# Substitutions in a minibinder against dihydrofolate reductase

The target is dihydrofolate reductase from the Patescibacteria group.

Target sequence: MKLVSLPCSLAHLTKSSNIGSVKQGKFLNNTKRKEVIMHSISIITAMTNDKRVIGNKGEMPWGRMLRDLEYFKKLTMGFPVVVGYNTLVSISEMSRRSTNLLPGRTLCVLTRDQNKLTRFTDCIWLPDVMSVINLSQRIRVFIAGGENVYRQFIDLPEVRTIYMTRIIANYHGDTFFPNYSADDWLTIQRENHAVSEKNKHPLIFETLIRRK

Starting binder sequence: MEEEIKEIIIEMKKYSKENLKLIKKSGGKNGEDAEDIKFAYVIFQQFIRRLLYKYREFGKKISDEEVIKELSKDFPESIIKKFLKQGRKDLKE

Folding the sequences together gives this model.
Amino acid sequence: MKLVSLPCSLAHLTKSSNIGSVKQGKFLNNTKRKEVIMHSISIITAMTNDKRVIGNKGEMPWGRMLRDLEYFKKLTMGFPVVVGYNTLVSISEMSRRSTNLLPGRTLCVLTRDQNKLTRFTDCIWLPDVMSVINLSQRIRVFIAGGENVYRQFIDLPEVRTIYMTRIIANYHGDTFFPNYSADDWLTIQRENHAVSEKNKHPLIFETLIRRK
Amino acid sequence: MEEEIKEIIIEMKKYSKENLKLIKKSGGKNGEDAEDIKFAYVIFQQFIRRLLYKYREFGKKISDEEVIKELSKDFPESIIKKFLKQGRKDLKE
């Protein structure tokens, strides 16, 4: 069997952030927060623990780690996954396919230019951040990168959860997960994994929720 | 784990029913309705995929006939069959 689930960190090398502004931390009353969590945007990413490296020259510097790929698949199975165009291309090149790139997930592509998607016939085009927000009101949506896409979402109040894989290793990289404040994000779950046949580096899986 | 399957089915019945009607109604050509129709397709496909994948996590299979029996009171059989076919293809079942 082939585990062709893509790590969220392959979601790098996007161009400019468009909007991504910028209003931090406005919290709703408790009832509305519960509803938002059920129909909200989740970010999923894998990064080095020390400097938040998510990529280098269009690839994961740490290579493939099956434990992280399995975790990504488990969390995202049966939900829409949103990526930028460059990440879509990277997924396509790595799998040598243009369709069924994330089996069991609907791959949605955030790009202003629908014409870039002609050969990606089973992807869903989303022209802007508002389209992603509108979709998230009906079903949980995962944001899987790249760097510019993460930047567009990290500060939006609709983003309530981050699923973060911390890789306990040092790598040089040219793309990074955005800075975020511990004042804004509470870790509610942490799962440690020592080196094994499935991961050549120790991994920490964290779940963060946005504070009030 | 059977509780998780029941929750998927309940959620599907609660939130998908009106979206199937929208798909049937519009055909996808109206400007304001086009996004809603696109999202309705995404949502229905994902629920079927979640259901099939959850059975696989249990090491069990569910037949198309069982899924159709469970959902046919709420959804047209042809739509259920369409999404089952695509979901099994996606999961290589």
């Amino acid at each position: 069997m082939k585990l062709v689930s893509l790590p969220c960190s392959l979601a790098h090398l996007t161009k400019s952030s468009n909007i991504g502004s910028v209003k931090q931390g406005k919290f709703l009353n408790n009832t509305k927060r519960k509803e938002v969590i059920m129909h909200s945007i989740s970010i999923i990413t894998a990064m080095t623990n020390d400097k938040r490296v998510i990529g280098n020259k269009g690839e994961m510097p740490w290579g493939r780690m099956l434990r992280d790929l399995e975790y990504f698949k488990k969390l995202t199975m049966g939900f829409p996954v949103v990526v930028g165009y460059n990440t879509l291309v990277s997924i396509s090149e790595m799998s040598r396919r243009s369709t069924n790139l994330l089996p069991g997930r609907t791959l949605c592509v955030l790009t202003r230019d629908q014409n870039k998607l002609t050969r990606f016939t089973d992807c869903i085009w989303l022209p802007d951040v508002m389209s992603v927000i509108n979709l998230s009101q009906r079903i949980r949506v995962f944001i899987a990168g790249g760097e510019n896409v993460y930047r567009q979402f990290i500060d939006l109040p609709e983003v309530r959860t981050i699923y973060m894989t911390r890789i306990i290793a040092n790598y040089h990289g040219d793309t990074f997960f955005p800075n975020y404040s511990a004042d804004d994000w509470l870790t509610i779950q942490r799962e440690n994994h020592a080196v094994s046949e499935k991961n050549k580096h120790p991994l920490i899986f964290e779940t963060l929720i946005r504070r009030k | 784990m059977e509780e998780e399957i029941k929750e998927i089915i309940i959620e599907m019945k609660k939130y998908s029913k009106e979206n199937l009607k929208l798909i049937k109604k519009s055909g996808g050509k109206n400007g304001e309705d086009a996004e809603d129709i696109k999202f309705a397709y995404v949502i229905f496909q994902q629920f079927i995929r979640r259901l099939l994948y959850k059975y696989r996590e249990f090491g069990k299979k569910i037949s198309d006939e069982e899924v159709i029996k469970e959902l046919s009171k709420d959804f047209p059989e042809s739509i259920i069959k369409k999404f089952l076919k695509q979901g099994r293809k996606d999961l290589k079942e």

Nothing here was measured; every structure and outcome is a computed prediction.

## Trial 1: Phe39Glu/Arg50Ile

With Phe39Glu/Arg50Ile, the binder was predicted to bind far less avidly than the starting design, which remained the baseline. In helix 2, Phe39 had rested against the target's Leu126, Asn134, Leu135 and Arg138, and Arg50 against its Gly78 and Phe79. The variant could not be placed reliably. A carboxylate probably suited the two leucines poorly, although either substitution could have contributed.

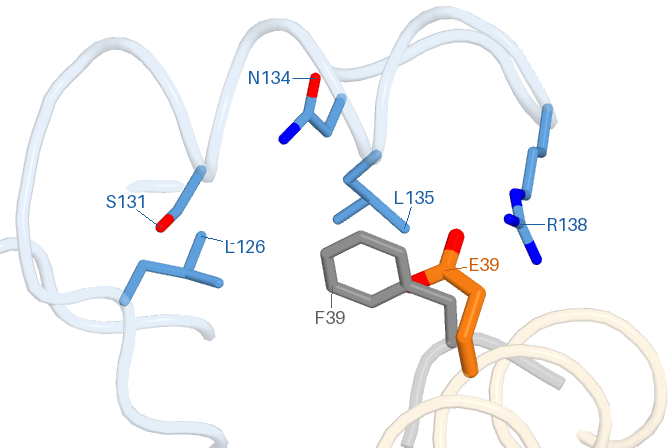
Phe39Glu, overlaid on the earlier pose, near target Leu126, Asn134, Leu135 and Arg138 (old side chain gray, new orange, target blue). The close-ups each come from a single predicted structure, whose polar contacts are dashed; the text counts only contacts that most of the models share.

## Trial 2: Phe39Ile/Ile43Gly

For Phe39Ile/Ile43Gly, the computed result was a large loss relative to the baseline. Again, no trustworthy complex emerged. Isoleucine kept position 39 hydrophobic but lacked the ring's reach, while glycine removed the side chain that had touched target Arg138 and Ile139. Glycine also tends to destabilize helices, so packing and folding may both have suffered.

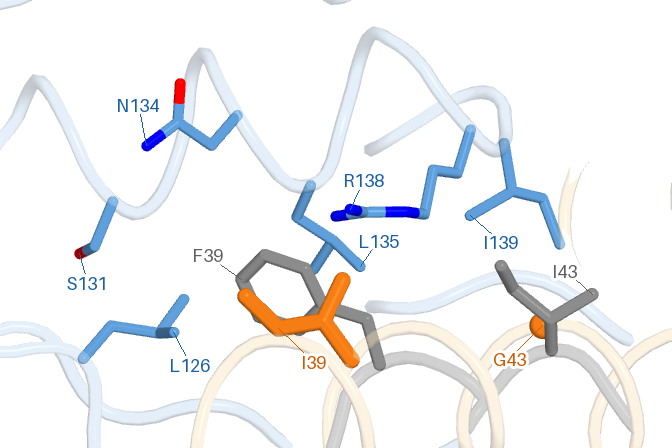
Phe39Ile/Ile43Gly with target Leu126, Leu135, Arg138 and Ile139.

## Trial 3: Asn19Glu/Arg49Val

Modelled with the target, Asn19Glu/Arg49Val was seemingly a far stronger binder and became the baseline. In helix 1, Asn19 had only grazed target Arg138, whereas Glu19 formed a salt bridge with it. Val49 gave up arginine's hydrogen bonds to target Arg105 and Thr106, kept its contact with Gly104 and added Met77 and Gly78.

As the binder resettled, its Asp90 reached target Pro103 and Gly104, and its Glu35 lost a hydrogen bond to target Ser131. A compact side chain at 49 may have fitted these loops better, but neither substitution was tried alone.

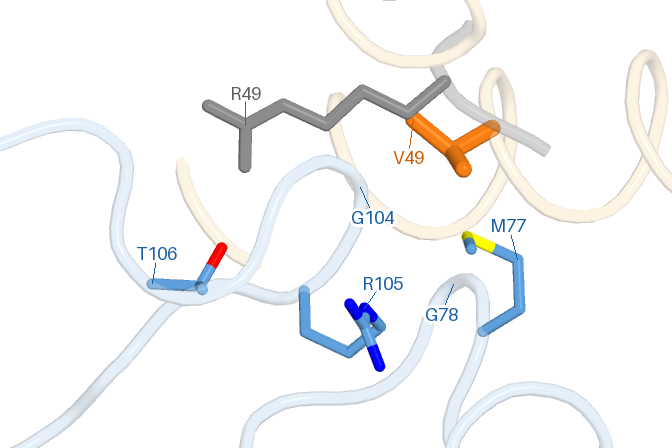
Arg49Val with target Met77, Gly78, Gly104, Arg105 and Thr106.

## Trial 4: Phe39Ala/Arg50Val

Phe39Ala/Arg50Val was expected to bind much less avidly than the baseline. Its position on the target was uncertain. Alanine could hardly cover target Leu126, Asn134 and Leu135 as the ring had, and valine was much shorter than the arginine beside target Gly78 and Phe79. Shrinking both plausibly removed too much contact surface.

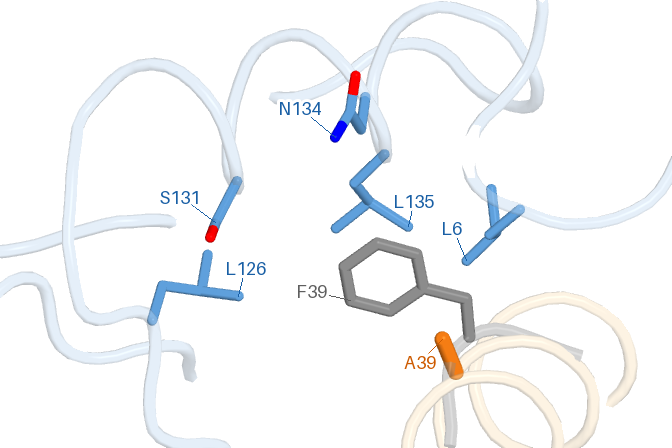
Phe39Ala, overlaid on the earlier pose, near target Leu126, Asn134 and Leu135.

## Trial 5: Ser16Leu/Gln46Ile

The prediction for Ser16Leu/Gln46Ile was a large loss against the baseline. Neither residue at 16 engaged the target consistently. Gln46, by contrast, had nestled among the target's loops, hydrogen-bonding to the Phe79 backbone and to both backbone and side chain of Thr106. Ile46 retained only nonpolar contact with Pro80, Thr106 and Ile139, and the binder moved, loosening contacts at positions 38, 39 and 42. Losing the amide was the likelier cause.

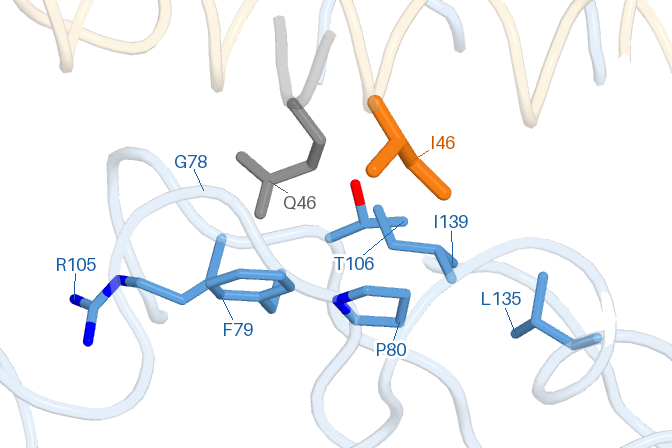
Gln46Ile with target Gly78, Phe79, Pro80, Arg105, Thr106 and Ile139.

## Trial 6: Leu22Phe

In the model, Leu22Phe was seemingly no different as a binder and was not kept. Neither side chain at this helix 1 position made lasting contact with the target, which probably explained the indifference. The binder's Phe39 regained contact with target Arg138, without evident benefit.

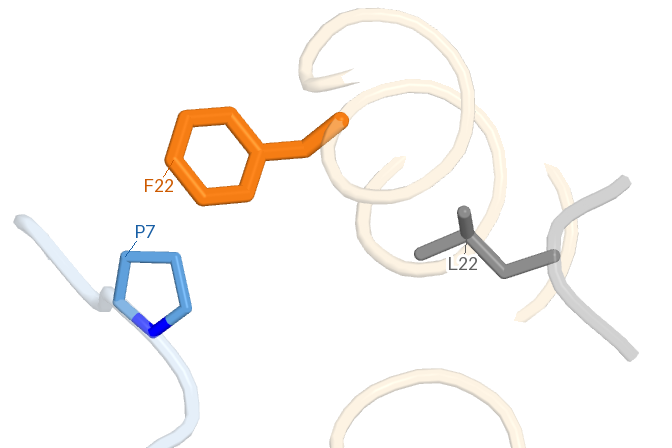
Leu22Phe near target Pro7, with the old binder overlaid on the new pose.

## Trial 7: Gln46Tyr/Arg50Met

With Gln46Tyr/Arg50Met, the binder was predicted to bind less avidly than the baseline. Tyr46 leaned against target Leu10, Gly78, Phe79 and Ile139 but reproduced none of glutamine's hydrogen bonds. Met50 merely brushed target Thr14, Met77 and Gly78. Added bulk and new helix 1 contacts with target His12 and Leu13 apparently could not replace the original fit.

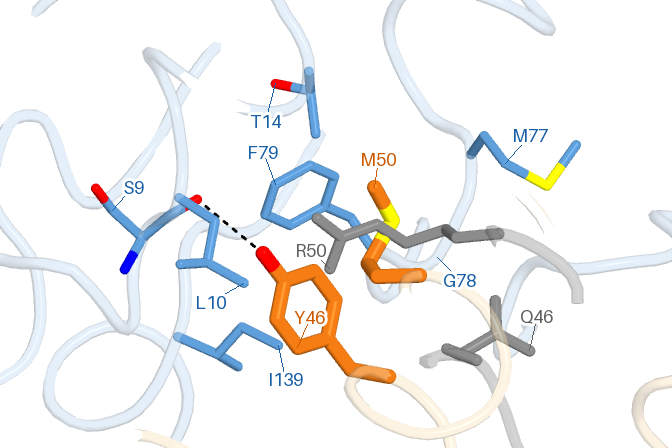
Gln46Tyr/Arg50Met with target Leu10, Thr14, Met77, Gly78, Phe79 and Ile139.

## Trial 8: Glu11Tyr/Ser16Ile

For Glu11Tyr/Ser16Ile, computed binding was about level with the baseline, which stayed. Position 11 traded a glancing contact with target Met38 for one with Arg138, and position 16 remained unengaged. This tolerance of a hydrophobic residue at 16 supported the suspicion that Gln46Ile had caused the loss in trial 5.

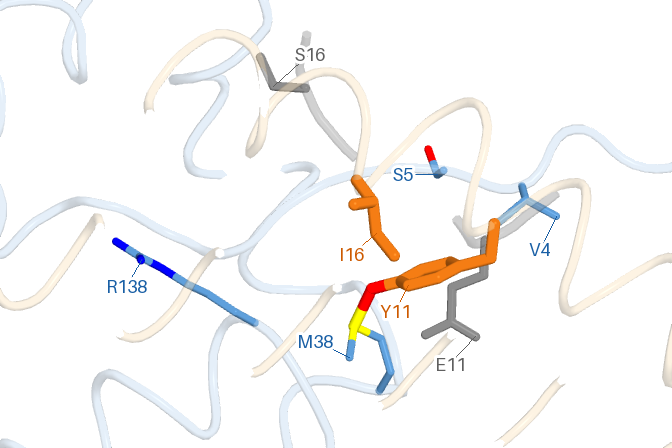
Glu11Tyr/Ser16Ile near target Met38 and Arg138, with the old binder overlaid on the new pose.

## Trial 9: Asp36Phe

The modelled Asp36Phe variant seemed to bind about as well as the baseline and was set aside. Asp36 had no persistent partner in that baseline. The new ring found target Phe27, but the binder shifted and its Val42 left target Ile124, so one hydrophobic contact may simply have offset another.

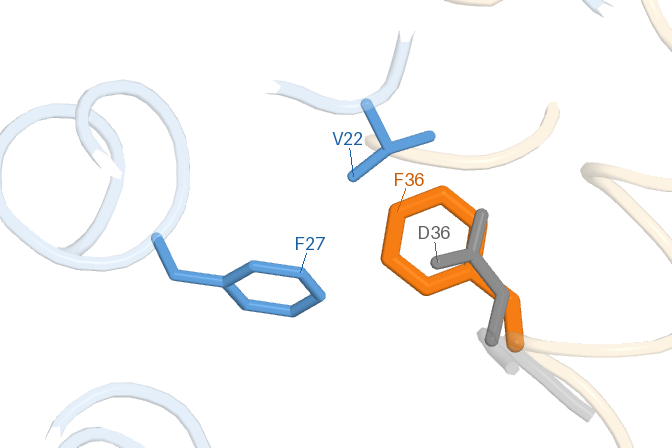
Asp36Phe near target Val22 and Phe27, with the old binder overlaid on the new pose.

## Trial 10: Glu19Arg

With Glu19Arg, the binder was expected to bind much as before, and Glu19 was retained. Reversing the charge abolished the salt bridge to target Arg138, and Arg19 found no stable replacement. Exposed salt bridges often contribute little because water competes for both charges. By inference, Arg49Val had probably supplied more of the gain in trial 3.

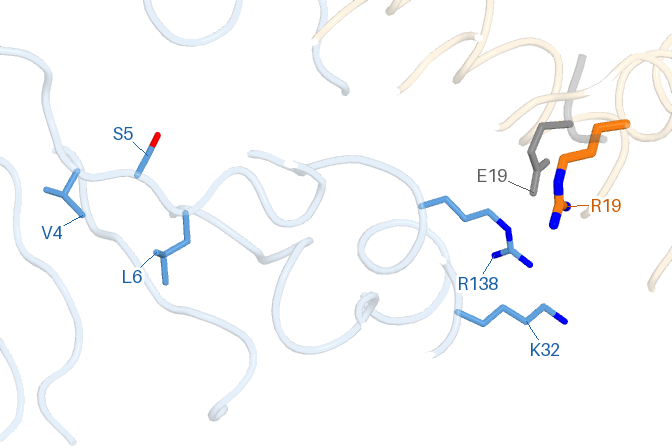
Glu19Arg with target Lys32 and Arg138.

## Trial 11: Arg50Ile

For Arg50Ile alone, the predicted result was a loss relative to the baseline. Ile50 still touched target Gly78 and Phe79, but the binder sat differently. Its Val42 lost target Ile124, and its Gln46 lost both Pro80 and the hydrogen bond to Phe79. Arginine's long, polar-tipped side chain may have helped seat helix 2. The larger drop in trial 1 suggested an additional cost from Phe39Glu.

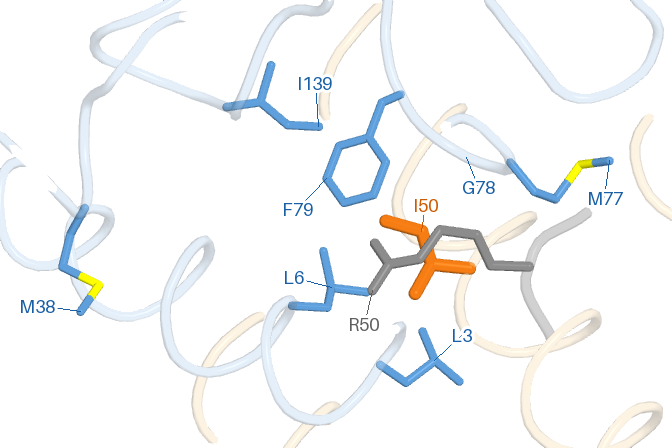
Arg50Ile with target Met77, Gly78, Phe79 and Ile139.

## Trial 12: Arg50Ser/Tyr53Ile

In its modelled complex, Arg50Ser/Tyr53Ile was seemingly a far weaker binder than the baseline. Ser50 no longer reached target Gly78 and Phe79, although Ile53 kept tyrosine's contact with target Met77. The binder's Gln46 and Val49 also lost loop contacts. Shortening both side chains probably left this end of helix 2 poorly supported, though their shares could not be separated.

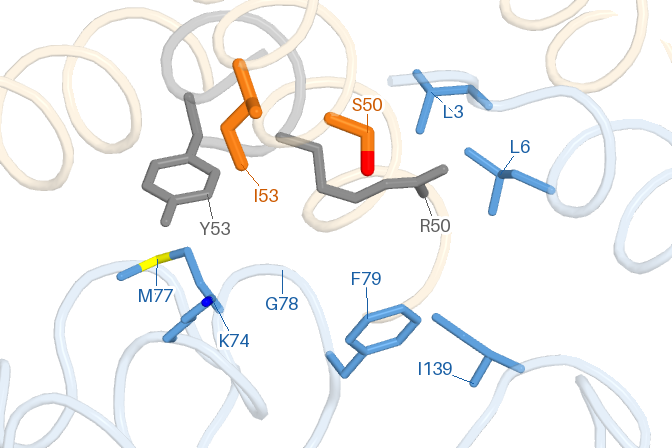
Arg50Ser/Tyr53Ile with target Met77, Gly78 and Phe79.

## Trial 13: Asp90Ser

With Asp90Ser, the binder was predicted to bind more avidly, and this variant became the baseline. In helix 4, Asp90 had simply rested against target Pro103 and Gly104. Ser90 hydrogen-bonded to target Asn100 through both backbone and side chain, and also to the Gly104 backbone. A small, neutral hydroxyl plausibly suited this loop better than a carboxylate, which is costly to strip of water.

Elsewhere, the binder's Glu35 gained hydrogen bonds to target Ser131 and Asn134, and its Arg50 gained one to the Gly78 backbone. Gln46 lost its bond to Phe79, suggesting that this particular bond was dispensable.

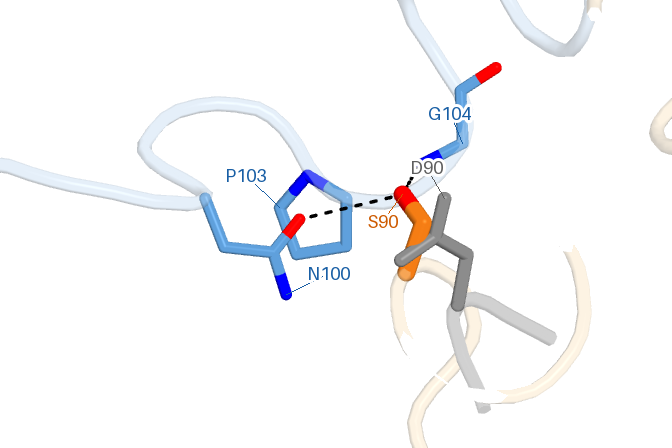
Asp90Ser with target Asn100, Pro103 and Gly104.

## Trial 14: Glu18Ala/Glu93Asp

The computed result for Glu18Ala/Glu93Asp was approximate parity with the baseline, so neither substitution was kept. Position 18 stayed unengaged. At the binder's C-terminus, Asp93 gained a salt bridge to target Arg97 and contact with Pro103, both absent with glutamate. Meanwhile, Ser90 exchanged a hydrogen bond to target Asn100 for one to Gly104. A salt bridge at a probably mobile chain end seemed to add little.

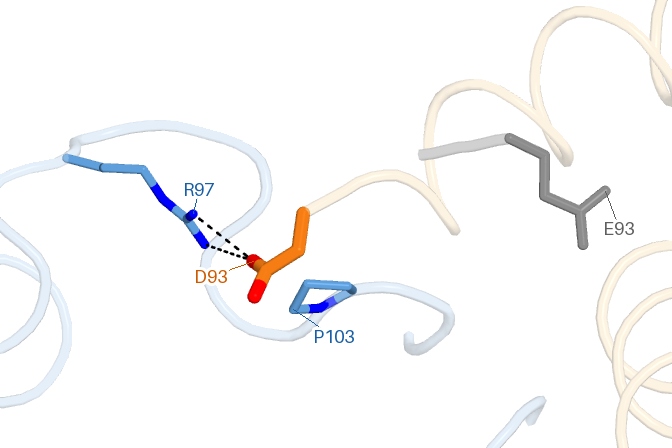
Glu93Asp near target Arg97 and Pro103, with the old binder overlaid on the new pose.

## Trial 15: Glu35Asp/Phe39Leu

As modelled, Glu35Asp/Phe39Leu was seemingly a weaker binder than the baseline. Asp35, one methylene shorter, lost the hydrogen bonds to target Ser131 and Asn134. Leu39 kept target Leu135 but missed Leu126 and Asn134. Both substitutions preserved general chemical character, so reach and shape appeared to matter along this target helix.

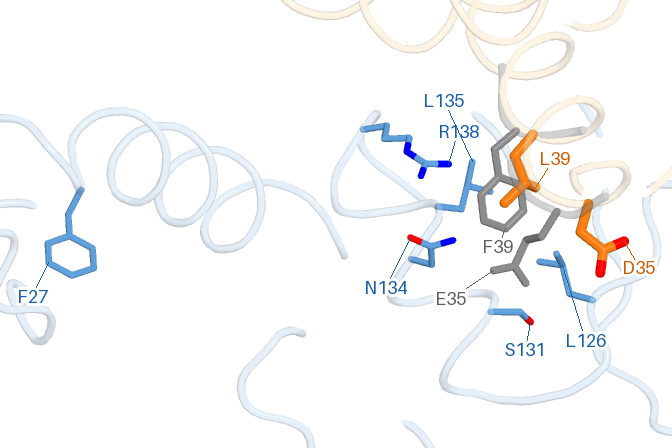
Glu35Asp/Phe39Leu with target Leu126, Ser131, Asn134 and Leu135.

## Trial 16: Lys38Glu/Phe39Glu

With Lys38Glu/Phe39Glu, the binder was expected to bind far less avidly than the baseline. Lys38 had lain along target Ile124 and hydrogen-bonded to the Trp125 backbone, whereas Glu38 only skimmed Leu13. Glu39 left the leucine patch for target Lys26 and Phe27, and the binder's Glu35 lost its hydrogen bonds. Two carboxylates were probably a poor match for the largely hydrophobic original surface.

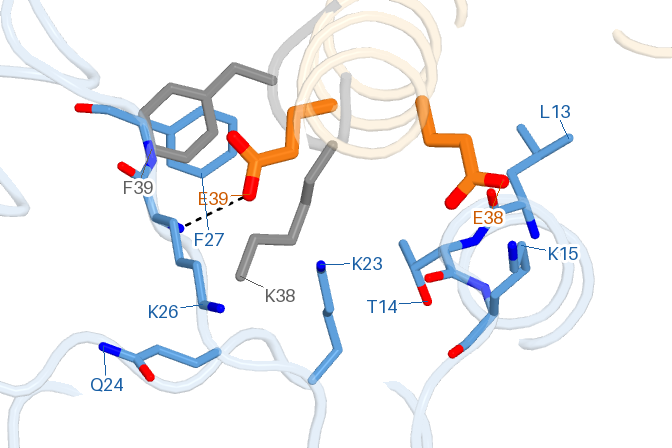
Lys38Glu/Phe39Glu near target Leu13, Lys26 and Phe27, with the old binder overlaid on the new pose.

## Trial 17: Arg50Leu

For Arg50Leu, the prediction was a loss relative to the baseline. Arg50 had lain against target Gly78 and Phe79 while hydrogen-bonding to the Gly78 backbone. Leu50 could form no such bond and made only faint contact with target Leu6, Met77 and Gly78. As with isoleucine, hydrophobicity apparently could not replace arginine's length and polar tip.

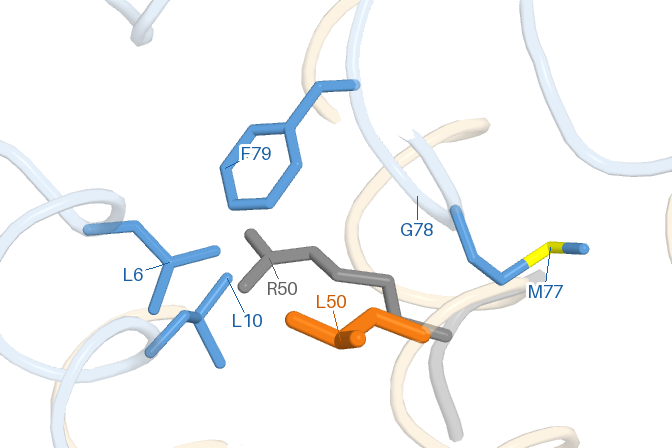
Arg50Leu with target Leu6, Met77, Gly78 and Phe79.

## Trial 18: Tyr15Glu/Leu22Phe

Modelled with the target, Tyr15Glu/Leu22Phe was seemingly a stronger binder and became the baseline. Tyr15 had rested against target His39, whereas Glu15 hydrogen-bonded to it. Phe22, replacing an unengaged leucine, just reached target Arg138, which also gained a hydrogen bond from the binder's Asp36 backbone and contact with its Phe39. Leu22Phe had made little difference in an earlier baseline, making Tyr15Glu the likelier contributor, although the two may have cooperated.

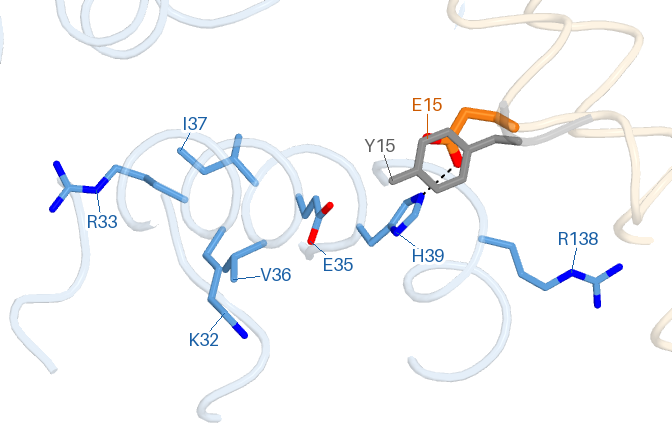
Tyr15Glu with target Lys32, Arg33, His39 and Arg138.

## The final design

The best design carried Tyr15Glu/Asn19Glu/Leu22Phe/Arg49Val/Asp90Ser. It had a confidently modelled interface and was predicted to bind far better than the starting design.

Final binder sequence: MEEEIKEIIIEMKKESKEELKFIKKSGGKNGEDAEDIKFAYVIFQQFIVRLLYKYREFGKKISDEEVIKELSKDFPESIIKKFLKQGRKSLKE

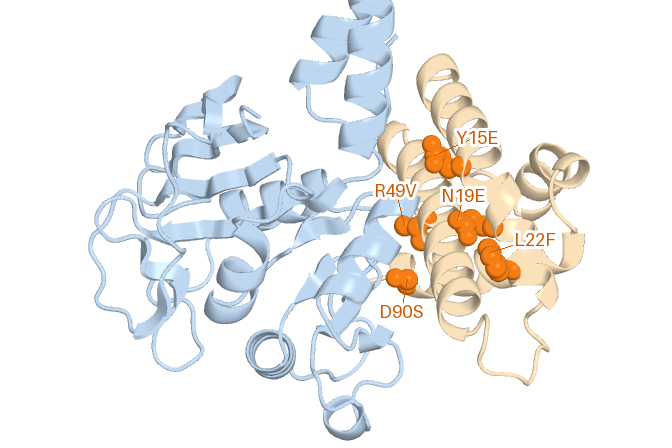
The final complex, with the target pale blue, the binder pale orange and side chains differing from the start as orange spheres.

## What this target wants from a binder

The predictions favored an interface carried by helix 2. Its main features were Phe39 over target Leu126 and Leu135, the Gln46 amide bonded to the target's loops around Gly78 and Thr106, and the long Arg50 beside target Gly78 and Phe79. Every variant replacing one of these fared worse, although only position 50 was changed alone. The binder's Glu35 and Lys38 supplied supporting hydrogen bonds, while Val42, Ile43 and Tyr53 supplied packing.

Around that core, the predictions favored a small hydroxyl at 90 for the target's Asn100 loop. Less certainly, they favored a compact hydrophobic residue at 49 and a glutamate at 15 facing target His39.

They argued against smaller or acidic residues at 39, loss of the amide at 46, and shorter or nonpolar replacements at 50. Peripheral salt bridges at 19 or 93 and added hydrophobic bulk at 11, 16 or 36 offered little predicted benefit.